Designing a minibinder against a MarR family regulator

The target is a bacterial winged helix-turn-helix transcriptional regulator of the MarR family.

Target sequence: MNSAGSATATAEWAVSSQEWDAWRSFLDMRTFLDRELERQLQRDAGLSSADYGILTTLSTAKDRRLRARELGELLAWEKSRVSHQVSRMESRGLVERQECPEDARGTWIAITPEGRRTMLRATRDHGATLRRYFLDVLEPGELEQLAHLSKRVLGVINPSACEIAESPDA

Starting binder sequence: PSAAKLERQRQILKKSYREKGYKNAEEGMKRIDIFFEQNKDVEDEEDFAVLYQTLAIFLILLSLS

Co-folded model of the target and the binder:
């Protein structure tokens, strides 16, 4: 009997075909939803998700500007990625670098008036896109169920990410 | 929108955000205060609503980092 050393070949840890199908559906849903959200940004404003993330981050900062390091920390991006993306956006007039001669660390990245207008143009239908393709597809209570299961999974993966001890409303 | 309405919205959003207990809660509170101060003179309600949506999107981004 070859299963003596692999008695777990049909054990509880094995992922069933039905479980793989459900997992695949989740992956497909996330992939295509993300694509549709980015397609809306591109269609309405010519923006990538990376462009939009920078613009919203700058727009909510004091004086609508941040140091390059602060921007990278907030986006969880490496320094080279920030620099590359900012250069591309600057060539399109969406952001600008501001040098401060009095401060050797003083490279500011600021959203321009055109960058703000472009961000607002993208934002007008961004929530509506999420509503059309995701929120309005759900049955009553399903969004709360999704929030609840997501928090439970995150609690296993990263216990420190679940710092609130408050019970869900459901 | 009136100054009283904006202040109510600010405090409601800050209370809601604080209660979620994100690691970046202090930064989120600061960004909410900055948003309302920087946009207090926006008179068109639709424009303000779109700007408020950018704040909401940023707060989601911040909570994930």
């Amino acid at each position: 009997m070859n299963s003596a050393g692999s008695a777990t070949a049909t054990a509880e840890w094995a992922v069933s075909s039905q479980e793989w199908d459900a997992w695949r559906s989740f992956l497909d849903m996330r992939t295509f939803l993300d694509r549709e959200l980015e397609r809306q940004l591109q269609r309405d404003a010519g923006l990538s998700s990376a462009d939009y993330g920078i613009l919203t981050t700058l727009s909510t900062a004091k004086d609508r500007r941040l140091r390059a390091r602060e921007l990278g920390e907030l986006l969880a991006w490496e320094k080279s990625r920030v620099s590359h993306q900012v250069s591309r956006m600057e060539s399109r007039g969406l952001v600008e670098r501001q040098e401060c001669p009095e401060d050797a660390r003083g490279t500011w990245i600021a959203i321009t008036p055109e960058g703000r207008r472009t961000m607002l143009r993208a934002t007008r239908d961004h929530g509506a896109t999420l509503r059309r393709y995701f929120l309005d597809v759900l049955e009553p209570g399903e969004l709360e169920q999704l929030a609840h299961l997501s928090k439970r999974v995150l609690g296993v993966i990263n216990p420190s990410a679940c710092e609130i001890a408050e019970s869900p409303d459901a | 929108p009136s100054a009283a309405k904006l202040e109510r919205q600010r405090q409601i959003l800050k209370k809601s955000y604080r209660e979620k207990g994100y690691k970046n809660a202090e930064e989120g509170m600061k960004r909410i205060d900055i948003f309302f101060e920087q946009n207090k003179d926006v008179e068109d309600e639709e424009d303000f609503a779109v700007l408020y949506q950018t704040l909401a999107i940023f707060l989601i981004l911040l909570s994930l980092s």

All structures here are predicted, and each effect comes from comparing modelled interfaces rather than from measurement.

Problem: What do I34Y, in the binder's second helix, and T54V, in its third, do to the starting design?

Solution: The pair is computed to be favorable, and this variant becomes the current lead. Ile34 rests against the target's Lys62, while the larger Tyr34 covers Ala61 as well. Val54 keeps threonine's contacts with the target's Met119 and Thr123 and adds Thr56. Trading a hydroxyl for a methyl plausibly suits this partly nonpolar patch, but neither mutation can be credited alone.

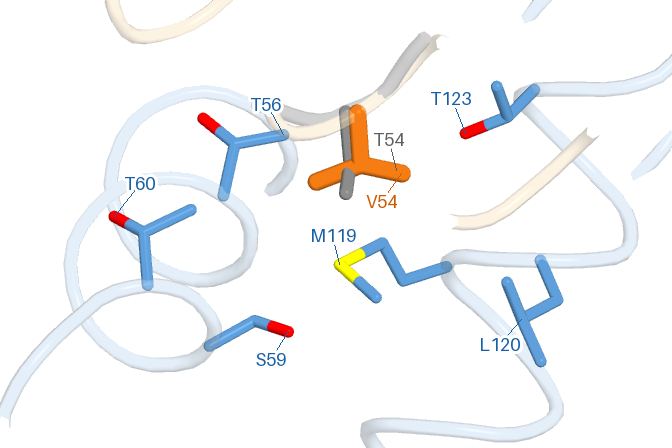
T54V near the target's Thr56, Met119 and Thr123, with the old side chain gray, the new one orange and target residues blue. The close-ups each come from a single predicted structure, whose polar contacts are dashed; the discussion ignores those that don't recur across predictions.

Problem: How does the current lead respond to Q38E in the second helix?

Solution: This mutation is computed to be unfavorable and is dropped. Gln38 hydrogen-bonds to the backbone of the target's Ala61 and Asp63, and its own backbone bonds to Arg64. Glu38 holds no lasting contact, and the binder's Asn39 loses its bonds to the target's Arg64 and Arg116. Glutamate cannot donate a hydrogen bond to a backbone carbonyl as glutamine can, which probably explains the loss.

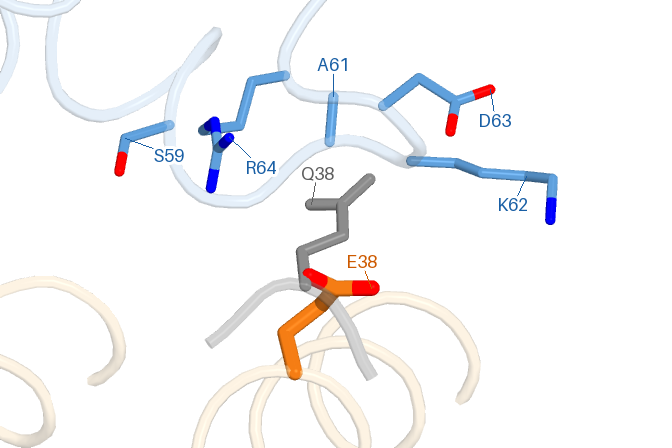
Q38E beside the target's Ala61, Lys62, Asp63 and Arg64.

Problem: What about S65Q, at the binder's C-terminus?

Solution: It is computed to be neutral, so the current lead stands. Ser65 only grazes the target's Leu74. The longer glutamine also brushes Leu75 and Ala76, but forms no firm interaction.

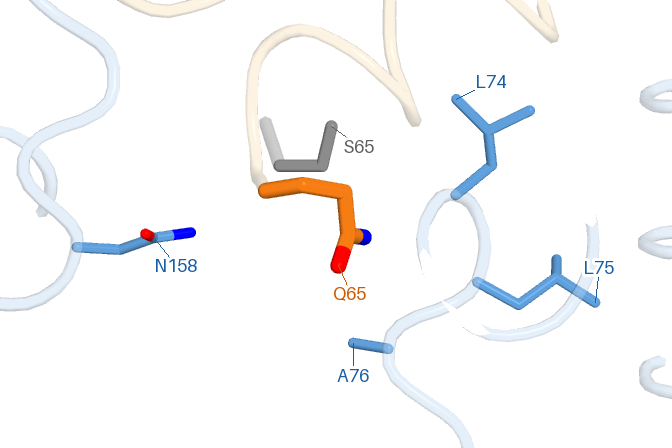
S65Q near the target's Leu74, Leu75 and Ala76.

Problem: What follows from combining P1M at the N-terminus with Y34A and Q38E?

Solution: The combination is computed to be strongly unfavorable and is discarded. The binder can no longer be placed reliably, so its new contacts are unknown. Pro1 has no lasting target contact to lose, whereas Tyr34 and Gln38 both hold the target's loop that begins at Ala61. Removing the ring and the amide together may release that loop, though the blame cannot be apportioned.

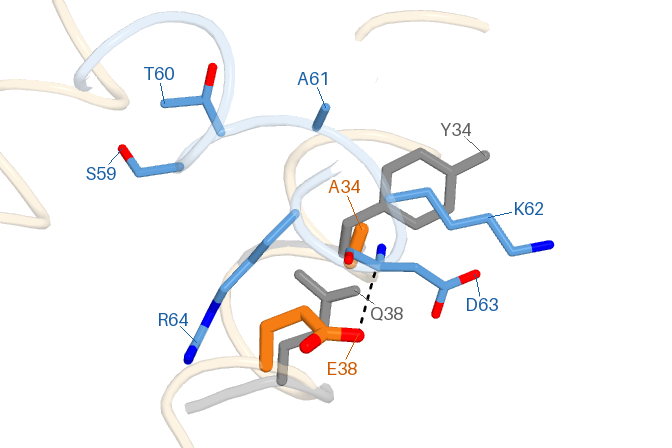
Q38E and Y34A with the target's residues Ser59 to Arg64.

Problem: How does V50Y in the third helix fare?

Solution: The variant is computed to be strongly unfavorable, and valine stays. Val50 nestles against the target's Leu120, Thr123 and Arg124. Tyrosine keeps the latter residues but loses Leu120, and the salt bridge from the binder's Glu46 to Arg124 disappears. The ring seems too bulky for a site that a small branched side chain fits.

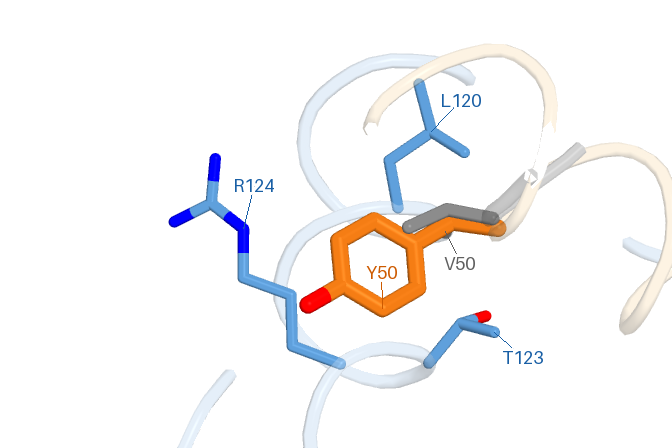
V50Y beside the target's Leu120, Thr123 and Arg124.

Problem: What is the effect of L55P, midway along the third helix?

Solution: Proline here is computed to be highly unfavorable and is rejected. Both leucine and proline merely skim the target's Thr60, and the binder's Arg31 loses its packing against Ala61, which seems too little to explain the result. More likely, proline, lacking a backbone NH, distorts the helix that carries much of the interface.

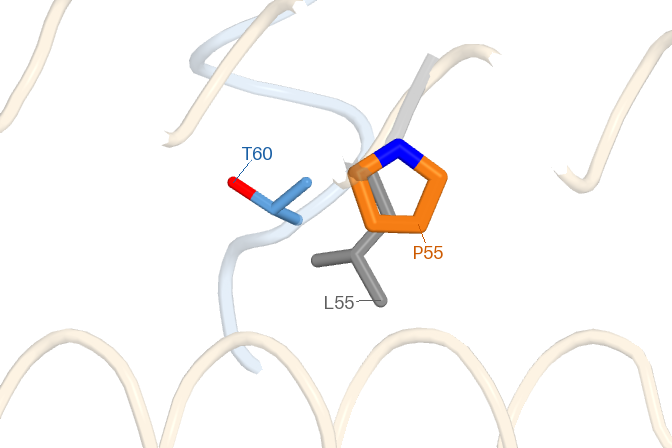
L55P near the target's Thr60.

Problem: What happens when Q53R in the third helix accompanies S65E?

Solution: Together they are computed to be strongly unfavorable, and neither is kept. Gln53 lies against the target's Thr123 and hydrogen-bonds to its backbone, whereas Arg53 ends up near the target's Arg131, also positive. Glu65 gives up serine's faint touch on Leu74. The binder shifts, and its Ile57 leaves the target's Tyr52. Charge repulsion is a plausible cause, although the arginine is not tested alone.

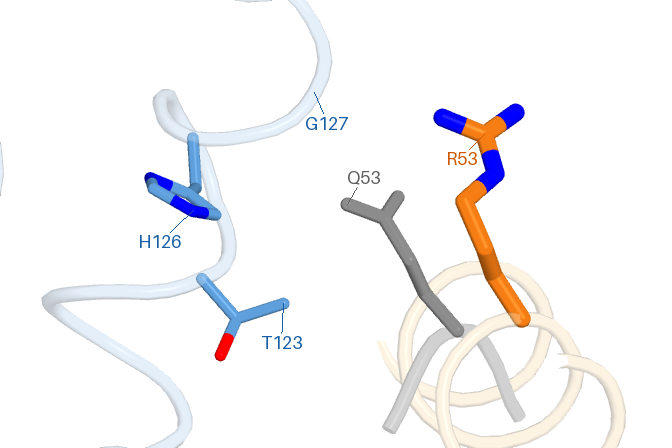
Q53R near the target's Thr123, His126 and Gly127.

Problem: What comes of G21A in a binder loop, with L51F and F58A in the third helix?

Solution: This set is computed to be unfavorable, leaving the current lead in place. Ala21 loses glycine's fleeting contact with the target's Glu163 and Ile164. Phe51 adds the target's Arg116 to leucine's contact with Leu120, while Ala58 keeps Thr60 but cannot reach Thr57 as phenylalanine does. Some new packing appears elsewhere, but the binder's Glu46 loses its bridge to Arg124. The missing ring and bridge may outweigh the gains.

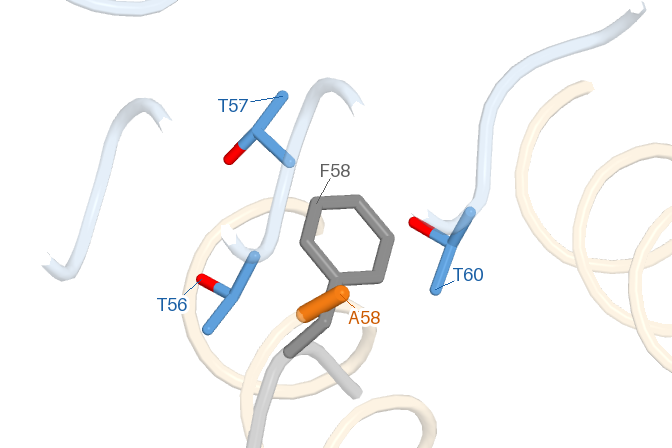
F58A beside the target's Thr56, Thr57 and Thr60.

Problem: What does L61R, late in the third helix, do?

Solution: The mutation is computed to be favorable and joins the current lead. Leu61 has no persistent contact with the target. Arginine lies against the target's Gly53, hydrogen-bonds to its backbone, and also bonds to Thr56 and Thr57. A long side chain tipped with hydrogen-bond donors appears well matched to these oxygen atoms, which leucine cannot engage.

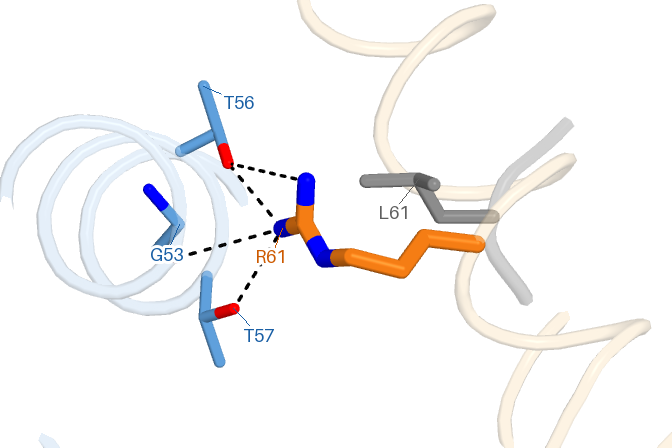
L61R with the target's Gly53, Thr56 and Thr57.

Problem: How does the design respond to Y34G?

Solution: Glycine is computed to be strongly unfavorable, so tyrosine remains. The packing against the target's Ala61 and Lys62 vanishes, as does the backbone hydrogen bond from the binder's Gln38 to Arg64. Position 34 seems to need a substantial side chain to brace this loop, and glycine may also loosen the helix.

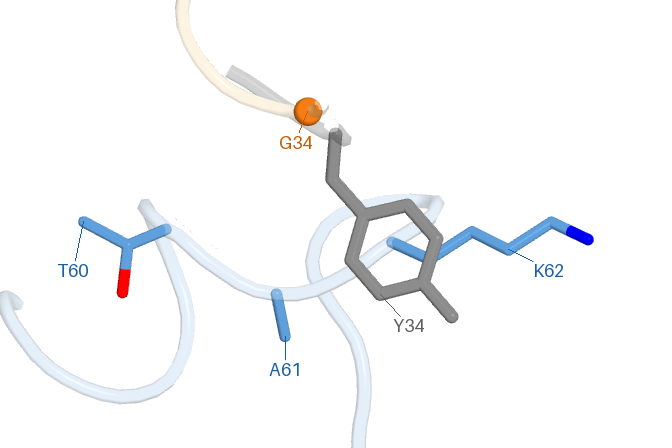
Y34G beside the target's Thr60, Ala61 and Lys62.

Problem: What is the result of E19D in the first helix?

Solution: The change is computed to make essentially no difference and is not adopted. Neither acid stays in contact with the target. The binder's Gln53 loses its hold on the target's Thr123 without evident cost, suggesting that this contact is dispensable.

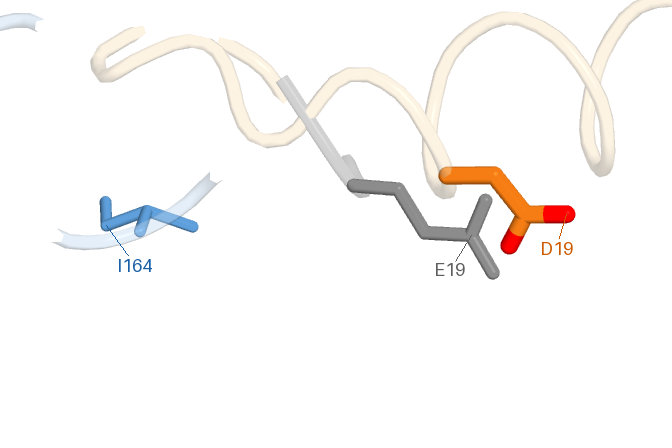
E19D with the target's Ile164.

Problem: How do E27D, in the second helix, and F58E fare together?

Solution: They are computed to be unfavorable, and both are dropped. Glu27 leans on the target's Leu74, a contact that the shorter aspartate loses. Glu58 still packs against the target's Thr57 and Thr60 and even hydrogen-bonds to Thr57, but the binder's Arg61 loses its bond to the Gly53 backbone. The new bond may not repay the cost of putting a charge where a nonpolar ring sits.

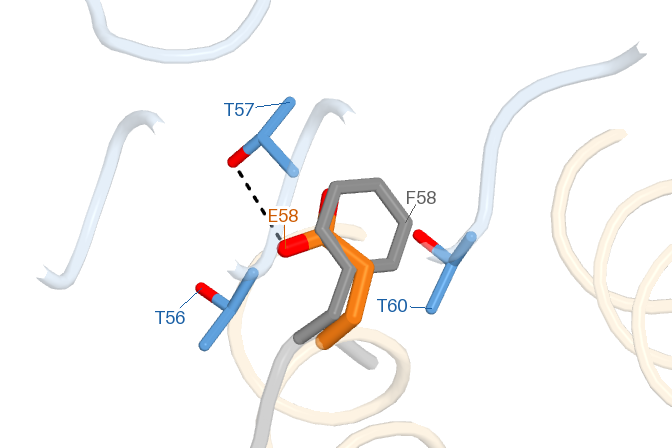
F58E beside the target's Thr56, Thr57 and Thr60.

Problem: What does R31Q in the second helix do?

Solution: This single mutation is computed to be highly unfavorable, and arginine is retained. Arg31 hydrogen-bonds to the target's Thr60 and the backbone of Thr57, while packing against Thr60 and Ala61. Glutamine only brushes Thr60 and Ala61, and the binder's Arg61 loses its bond to the Gly53 backbone. Although glutamine can donate hydrogen bonds, it is probably too short to do so here.

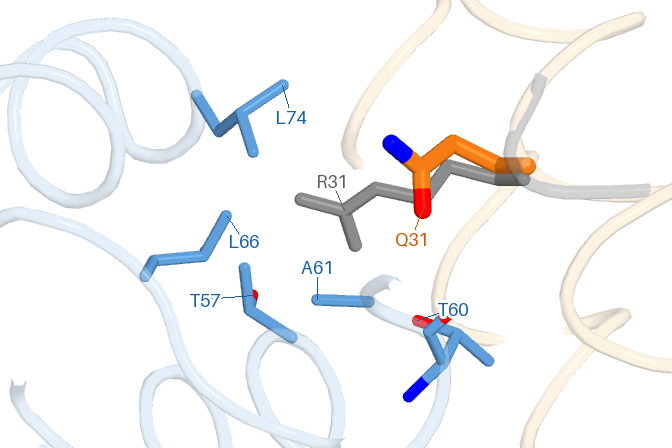
R31Q near the target's Thr57, Thr60 and Ala61.

Problem: What happens with E19F, Y34W and R61S in one variant?

Solution: The variant is computed to be strongly unfavorable and is set aside. Position 19 stays clear of the target, and Trp34 covers the target's Ala61 and Lys62 as tyrosine does. Ser61, however, loses all of arginine's contacts with Gly53, Thr56 and Thr57, and the binder moves. That loss is the most visible suspect, but leads with leucine there also lack those bonds, so the other mutations may contribute.

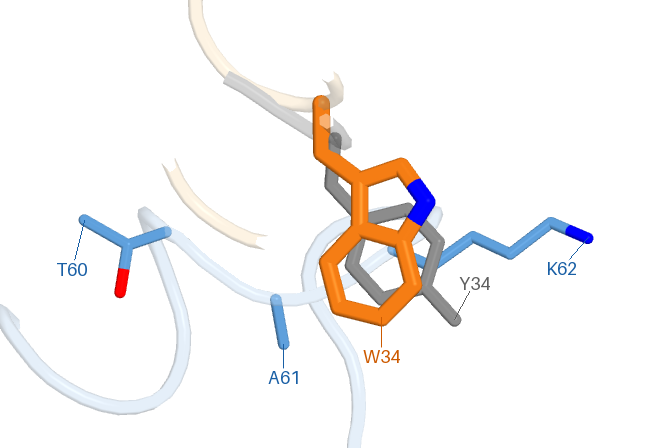
Y34W beside the target's Thr60, Ala61 and Lys62.

Problem: What do K20Y in the first helix and L51M and I57Y in the third achieve?

Solution: The trio is computed to be unfavorable, and the current lead is unchanged. Position 20 swaps a glancing contact with the target's Ile164 for one with Ala161. Met51 meets the target's Leu120 as leucine does, and Tyr57 keeps isoleucine's contact with Tyr52 while adding His126. These contacts do not explain the decline.

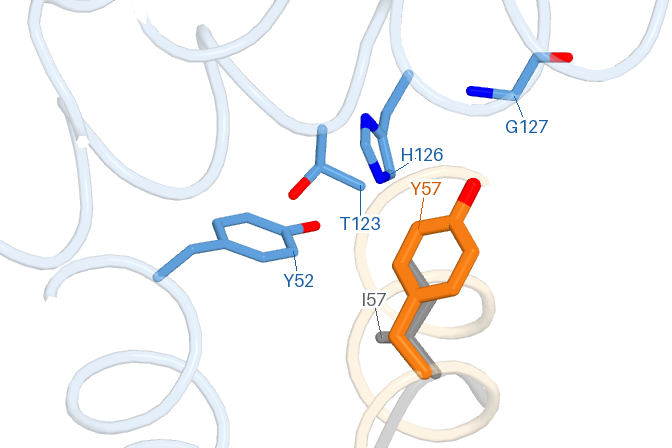
I57Y near the target's Tyr52 and His126.

Problem: What is the effect of A25E in the second helix and D47E in the third, together with S65Q?

Solution: This combination is computed to be favorable and becomes the current lead. Position 25 remains off the interface. Asp47 forms a salt bridge with the target's Arg124, whereas the longer Glu47 pairs with Arg116. Gln65 now hydrogen-bonds to the backbone of the target's Leu74. Meanwhile, the binder's Asn39 loses its bond to Arg116, and Gln53 lets go of Thr123. Since the binder's Glu46 already serves Arg124, giving each arginine its own acid may help. Still, no mutation is isolated here, and S65Q alone is neutral in an earlier lead.

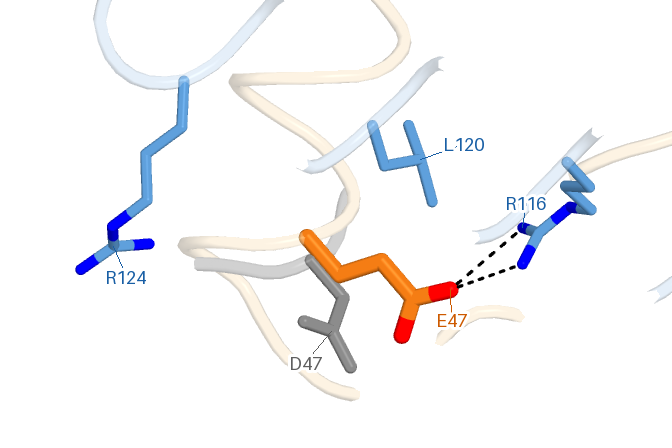
D47E with the target's Arg116, Leu120 and Arg124.

Problem: How does E27M fare?

Solution: Its effect is computed to be negligible, and glutamate stays. Methionine loses Glu27's packing against the target's Leu74, so that contact appears to matter little. This hints that F58E is the costlier partner in the variant containing E27D.

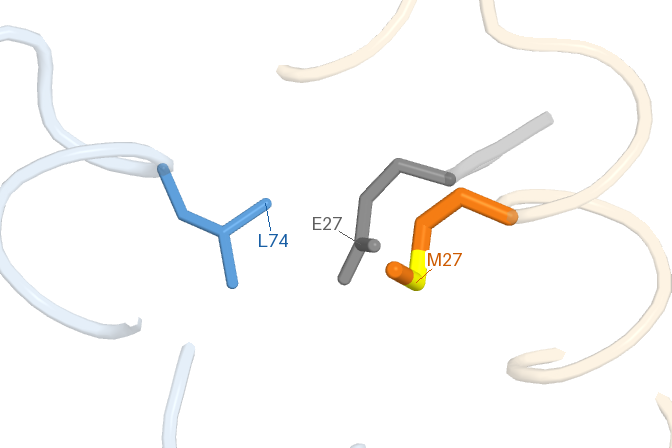
E27M near the target's Leu74.

Problem: What does E47I do?

Solution: Isoleucine is computed to be strongly unfavorable and is not kept. The salt bridge to the target's Arg116 gives way to packing against Thr123 and Arg124, and the binder changes position. Its Gln9 and Ser16 pick up contacts with the target's C-terminal tail, but its Arg31 loses the bonds to Thr57 and Thr60. An acid at position 47 seems to help position the whole binder.

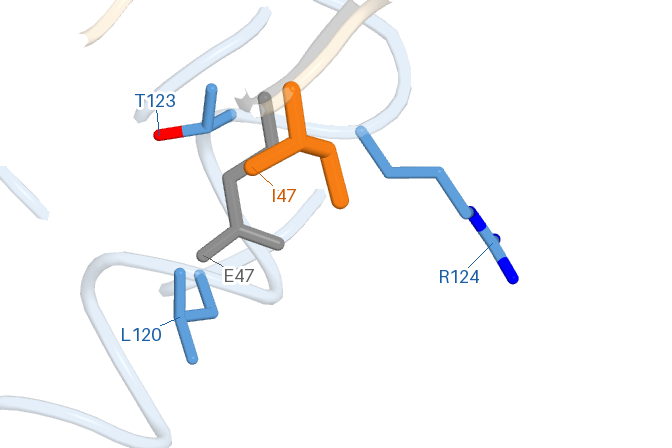
E47I near the target's Leu120, Thr123 and Arg124, with the previous binder superimposed on the new pose.

The best design overall carries A25E, I34Y, D47E, T54V, L61R and S65Q. It is computed to be far more favorable than the start, and its interface is predicted with confidence.

Final binder sequence: PSAAKLERQRQILKKSYREKGYKNEEEGMKRIDYFFEQNKDVEDEEEFAVLYQVLAIFLIRLSLQ

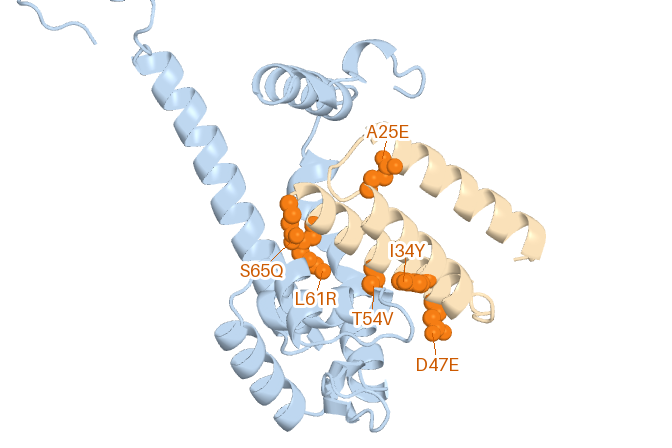
The final complex, with the target pale blue, the binder pale orange and side chains that differ from the start as orange spheres.

The predictions favor a binder that engages this target through its second and third helices. Long hydrogen-bond donors, the binder's Arg31 and Arg61, suit the target's stretch from Gly53 to Thr60. The target's loop from Ala61 to Arg64 calls for a sizeable side chain such as Tyr34 and a neutral amide at Gln38, supported by Asn39. The binder's acids at 46 and 47 pair with the target's Arg124 and Arg116. Compact nonpolar residues at binder positions 50 and 54 fit the surface around the target's Met119, Leu120 and Thr123, with the binder's Leu51, Ile57 and Phe58 extending the packing.

The predictions weigh against shortening the binder's Arg31, removing the side chain at 34, placing an acid at 38, putting a bulky ring at 50, making 47 nonpolar or interrupting the third helix with proline. Less certainly, since these come only in combinations, they disfavor a positive charge at 53 and loss of the ring at 58. Binder positions 19 and 27 appear more forgiving.